Q: How can a small helical binder cover a patch of greasy side chains while also satisfying the charged and polar groups around it? That is the problem posed by our target, an HTH arsR-type domain-containing protein from Spirochaetia.

Target sequence: MHSPVEDCKALADNTRYDIVRLLLEHECCVGCLSRRLGVTISAISQHLKVLKEVDLVISEKRGYYTHYTVDRSRLVEMGESLISLAQTKRELSSCTHMERRRHQCSKKEEMGCISSKRTT

Starting minibinder, 73 residues: QKEAILRIFDLVMIALEEALEVKRSGDTSSASSSAIKLASSLSEEQIMKKYGAMQSLMLAFIDLIDEEEEEDQ

Computed backbone of the complex, before any changes:
């Protein structure tokens, strides 16, 4: 299961971000990525494993070598999940501000507050 | 963490631009299979709508940062 937090963690590392940017330009094997980024093959392989875990990269056998590509559809899904999350955070921030005034949020209750607690 | 969010949006916008170029040019010889698949799965209108949503969120995110800096000033 992939949450927006897991997606962000996958791209928080500078090397993993650089890997994805390079793979958007060209499909590459581990050796190509290692050489272009100046990072060991072992480290590249570990980074690719993390990127595969969030379904961002796809491996394909090309003869004796495995090449990696970016799943553009999955990438778009990541972006849309963040948009949905950001909109939810903005709404909560607004409600929190209003709720501070009178401990009263009748509109908040109509919008489906996740709890039946009315006294908090 | 904010950096990672902006990274995702940047990458998504690159992928959407690529898909739009594939659709408009019709030239798939230099495009990845994933880019062709994305271009085939979305209409040009859908691609532009998604791109605009990413831009709007980035602008809103920048505005939020400016509000925090104003607090320090």

A: The structures and binding outcomes here are computational estimates, and none has been measured. At the start, the binder's first helix lies against the target's Leu11, Leu75, Met78 and Leu82, with polar links to Tyr17 and Arg21. Its second helix meets the target's Arg72, and its third reaches Glu80 and Ile83. Each round mutates the parent sequence, meaning the best binder so far.

Q: True or false: compared with the starting sequence, F9N+A15E+L16I changes predicted binding very little.

A: False; predicted binding deteriorates sharply. The binder's Phe9, Ala15 and Leu16 originally rest on the target's Leu82, Arg72 and Val76, respectively. The variant has no reliable pose, so its contacts are unknown. Putting an amide and a charge on a nonpolar face may be costly, but no single mutation can be blamed.

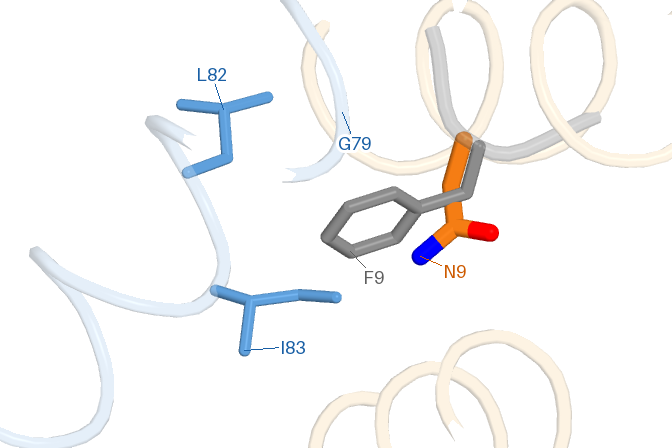
F9N overlaid on the parent's pose near the target's Gly79, Leu82 and Ile83, with the old side chain gray, the new one orange and target residues blue. Each close-up shows one of several predicted models, with close polar atoms joined by dashes; the text goes by what most predictions agree on, which may be fewer bonds.

Q: Tell me what S34W+K50Y+L57I does to predicted affinity.

A: Lowers it. The binder's Ser34 hydrogen-bonds to the target backbone at Val70 and Arg72; tryptophan gives that up for contact with Arg72 and Ser73. Tyr50 replaces a salt bridge to the target's Glu80 with a hydrogen bond and touches Val76, while Ile57 keeps the target's Ile83 but loses Ala86. The new contacts apparently fail to repay the losses.

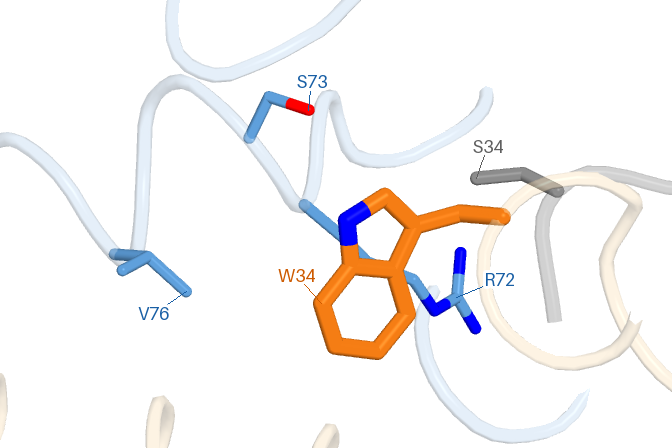
S34W beside the target's Arg72, Ser73 and Val76, with the old binder overlaid on the new pose.

Q: Describe the change in predicted affinity from D10L+L16Y+S34T.

A: Predicted affinity falls steeply, and no dependable pose emerges. Leucine cannot reproduce the binder Asp10's bonds to the target's Tyr17 and Arg21. Tyrosine adds bulk where the binder's Leu16 meets the target's Val76, and threonine adds a branch at position 34. Any of these could contribute.

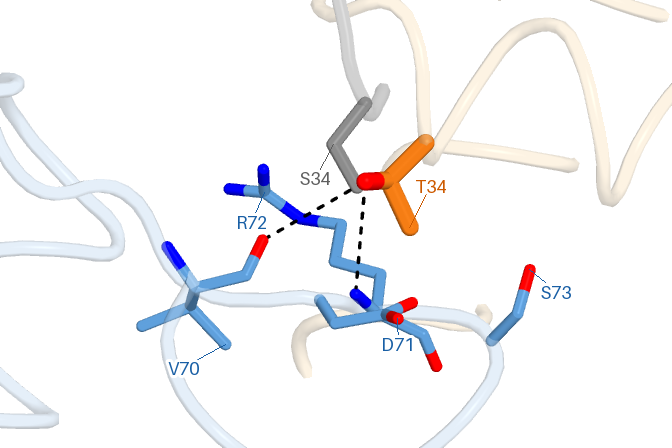
S34T near the target's Val70, Asp71, Arg72 and Ser73.

Q: True or false: E3K changes predicted binding very little.

A: True. Neither glutamate nor lysine at binder position 3 holds a lasting contact with the target, which probably explains why reversing the charge matters so little. The parent sequence stays.

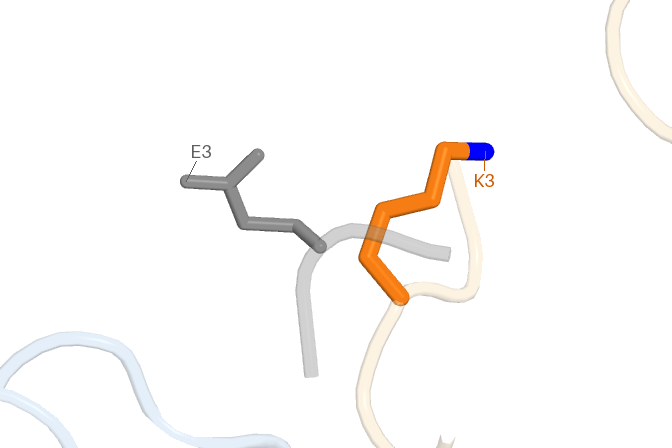
E3K, with no target residue close enough to draw.

Q: What does A4V+L38S+M54Y do to predicted affinity?

A: Lowers it greatly, leaving no trustworthy pose. In the parent, the binder's Ala4 sits against the target's Cys8 and Ala12, Leu38 against Arg72 and Val76, and Met54 against Gly79, Glu80 and Ile83. Valine and tyrosine could crowd their sites, while serine removes nonpolar surface; their effects cannot be separated.

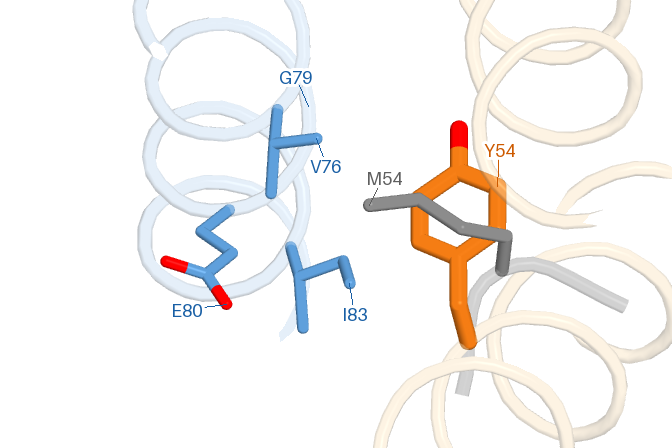
M54Y overlaid on the parent's pose near the target's Val76, Gly79, Glu80 and Ile83.

Q: How does predicted affinity respond to I8Y+E18Y+S34Q?

A: It drops a long way. The binder's Tyr8 retains much of isoleucine's nonpolar contact and adds hydrogen bonds to the target backbone at Leu75 and Gly79. However, Tyr18 loses the salt bridge to the target's Arg72, and Gln34 loses serine's backbone bonds. New hydrogen bonds in one place need not compensate for those broken elsewhere.

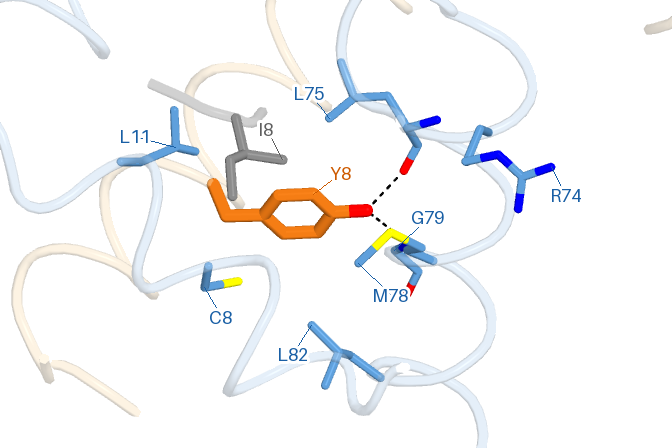
I8Y among the target's Cys8, Leu11, Leu75, Met78, Gly79 and Leu82.

Q: True or false: V12A leaves predicted binding much as it is.

A: False; predicted binding improves. The binder's Val12 presses on the target's Leu75 and Val76, whereas alanine only grazes them. Lost contact does not explain a gain, but alanine favors helices more than valine does and may let this one settle more comfortably. V12A enters the parent sequence.

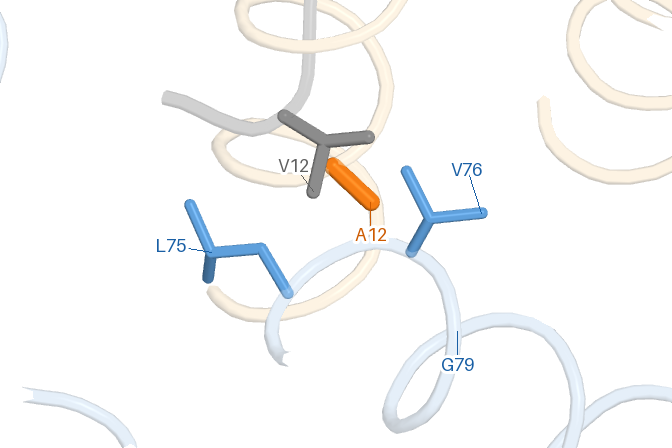
V12A facing the target's Leu75, Val76 and Gly79.

Q: Tell me what I5V does to predicted affinity.

A: Leaves it about the same. Either side chain at binder position 5 reaches the target's Leu82, so isoleucine's extra carbon seems dispensable. The parent keeps Ile5.

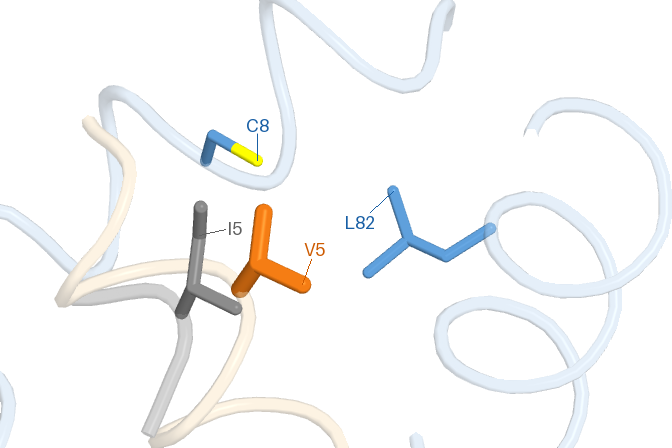
I5V near the target's Cys8 and Leu82.

Q: Describe the change in predicted affinity from I8L+S32I+E68Q.

A: It falls heavily. The binder's Leu8 keeps the target's Met78 and Leu82 but exchanges Asp7 and Cys8 for Leu11. In the binder's loop, Ile32 lies against the target's Glu25, His26 and Arg72, without serine's hydrogen bond to Arg72. Position 68 has no persistent contact either way. Altered fit at 8 and a greasy group among polar neighbors at 32 are both plausible causes.

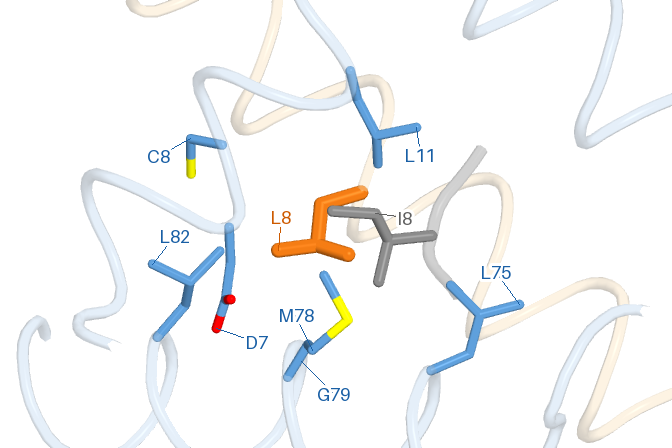
I8L among the target's Asp7, Cys8, Leu11, Met78 and Leu82.

Q: True or false: A4G+D10E+A15V makes little difference to predicted binding.

A: False; predicted binding strengthens. The binder's Val15 extends alanine's contact with the target's Arg72 to Leu24 and Leu75. Glu10 keeps the hydrogen bond to the target's Tyr17 and makes a salt bridge to Arg21, which Asp10 lacks in the current parent. Gly4 only brushes the target's Cys8, Leu11 and Ala12. Better filling and longer reach may both help, and all three mutations carry forward.

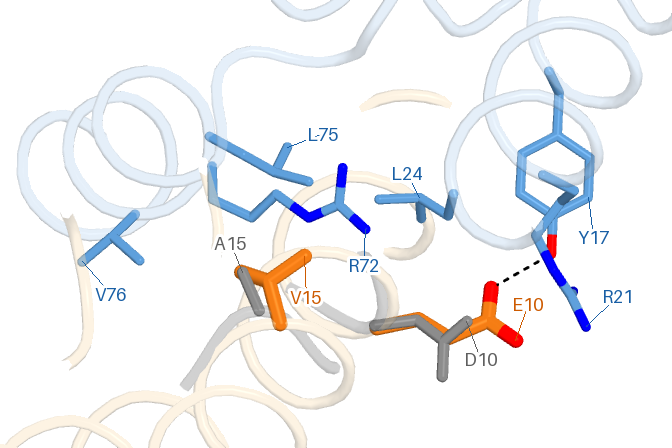
A15V and D10E with the target's Tyr17, Arg21, Leu24, Arg72 and Leu75.

Q: What happens to predicted affinity with I5V+E10K+L38I?

A: It declines. The binder's Lys10 loses the bonds to the target's Tyr17 and Arg21 and brings a positive charge near that arginine. Ile38 keeps the target's Arg72 but lets go of Ser73 and Val76. Val5 preserves its contacts and was neutral alone earlier, so the other two are likelier causes.

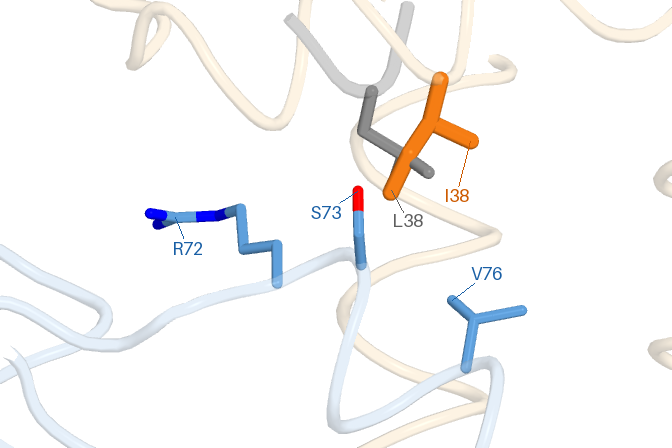
L38I beside the target's Arg72, Ser73 and Val76.

Q: Describe how E10F+V15I+L38M changes predicted affinity.

A: It falls markedly. The binder's Phe10 merely skims the target's Tyr17 and cannot form glutamate's polar bonds. Ile15 adds contact with the target's Val76, while Met38 loses Arg72. The binder's unchanged Ser34 also loses its bonds to the target backbone, suggesting a disturbance beyond the mutated sites.

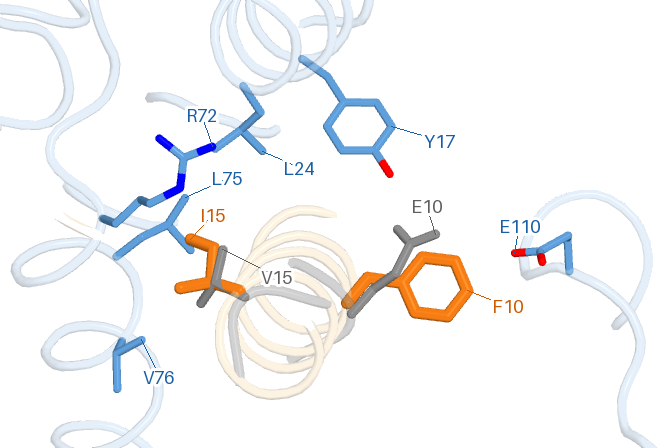
V15I and E10F near the target's Tyr17, Leu24, Arg72, Leu75 and Val76, with the old binder overlaid on the new pose.

Q: True or false: E3D+L11I+E18T changes predicted binding very little.

A: False; predicted binding is much weaker. At binder position 11, isoleucine keeps the target's Tyr17, Arg21 and Leu75 but trades the target's Leu11 for Val20. Thr18 cannot make the salt bridge to the target's Arg72, and the binder's Ser32 loses its bond to that arginine too. Asp3 has no stable partner. The loosened hold on Arg72 is a plausible cause, though not an isolated one.

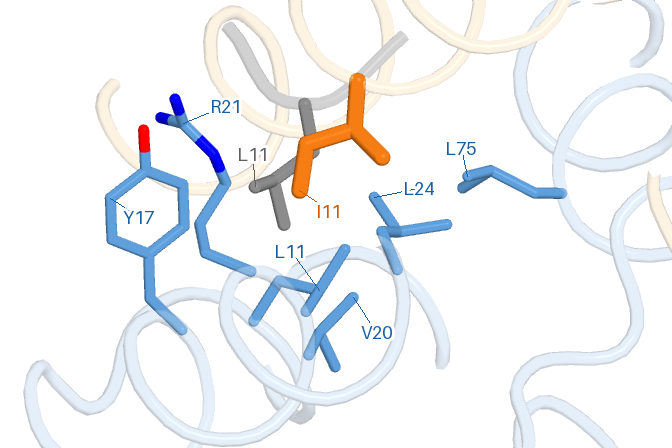
L11I among the target's Leu11, Tyr17, Val20, Arg21, Leu24 and Leu75.

Q: Tell me what S34T does to predicted affinity.

A: Lowers it substantially. The binder's Thr34 touches the target's Arg72 and Ser73, but serine's backbone bonds to Val70 and Arg72 disappear. The binder's Val15 also slips off the target's Leu24 and Leu75. Threonine still has a hydroxyl, so its extra methyl probably prevents the close approach those bonds require. This mutation may also have contributed to the decline with D10L+L16Y+S34T.

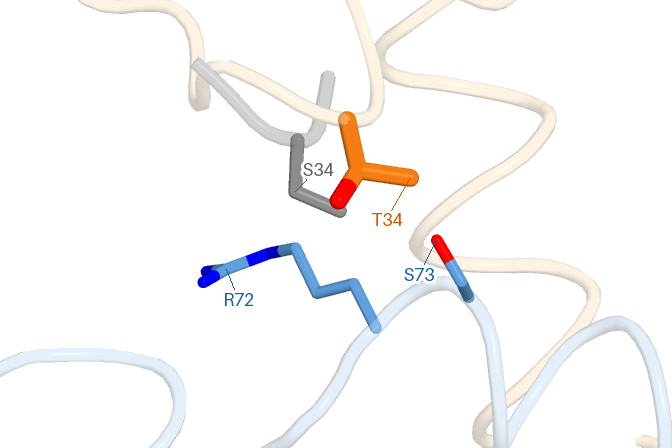
S34T beside the target's Arg72 and Ser73, with the old binder overlaid on the new pose.

Q: Describe the change in predicted affinity from A35L+L57A+E67K.

A: Predicted affinity rises. The binder's Leu35 rests on the target's Arg72, which alanine hardly reaches; arginine's carbon chain offers a surface for nonpolar contact. Ala57 keeps the target's Ile83 while giving up Ala86, and position 67 has no regular partner before or after. The binder's Ser34 still bonds to the target's Val70 backbone and now to Arg72's side chain. Leu35 may drive the gain, but is not tested alone. All three join the parent sequence.

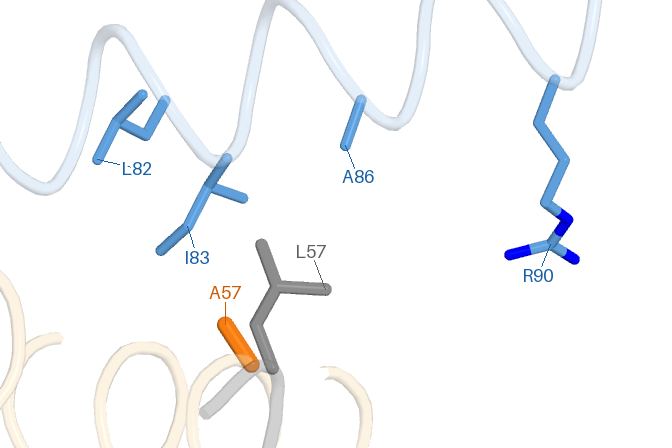
L57A near the target's Leu82, Ile83, Ala86 and Arg90.

Q: True or false: L11H+S34P+A57I has little effect on predicted binding.

A: False; predicted binding deteriorates severely. The binder adopts a different pose in which none of the mutated residues keeps a steady contact. Histidine puts a polar ring where the binder's Leu11 meets the target's Leu11 and Leu75, and proline removes the hydroxyl at 34. Either could unseat the interface, and Ile57's share is unknown.

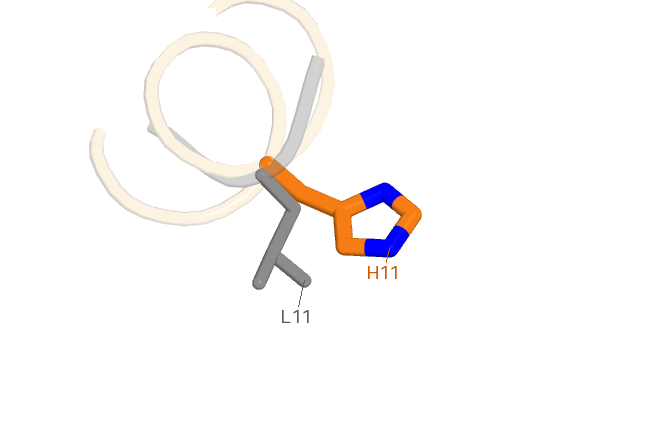
L11H with the old binder overlaid on the new pose and no target residue close enough to draw.

Q: Which design comes out best overall?

A: The one carrying A4G+D10E+V12A+A15V+A35L+L57A+E67K. Its predicted binding is far better than the starting design's, and its interface is modelled with confidence.

Final sequence: QKEGILRIFELAMIVLEEALEVKRSGDTSSASSSLIKLASSLSEEQIMKKYGAMQSAMLAFIDLIDKEEEEDQ

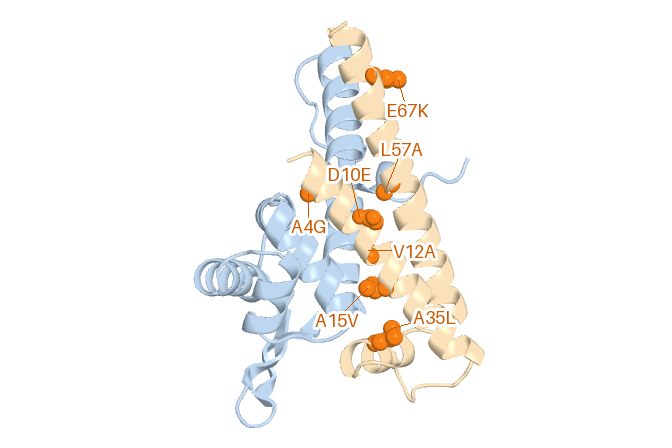
The whole final complex, with the target pale blue, the binder pale orange and side chains that differ from the start as orange spheres.

Q: What does this target want from a binder?

A: The predictions favor a closely fitted nonpolar face. The binder's Ile5, Ile8 and Phe9 cover the region around the target's Leu82, its Leu11 and Val15 meet Leu75, and its Leu16, Leu38 and Met54 meet Val76. At binder position 12, alanine is preferred to valine.

Around that face, they favor specific polar partners: an acid at binder position 10 toward the target's Tyr17 and Arg21, although only the Tyr17 bond persists in the final model, and Lys50 toward the target's Glu80. The target's Arg72 gathers the binder's Glu18, Ser32, Ser34 and Leu35, and Ser34 also bonds to the target backbone at Val70.

The clearest thing to avoid is replacing the binder's Ser34, where even threonine is predicted to be costly. Variants that remove the acids at 10 or 18, or put polar residues into the nonpolar face, also fare poorly, though that evidence comes from combined mutations.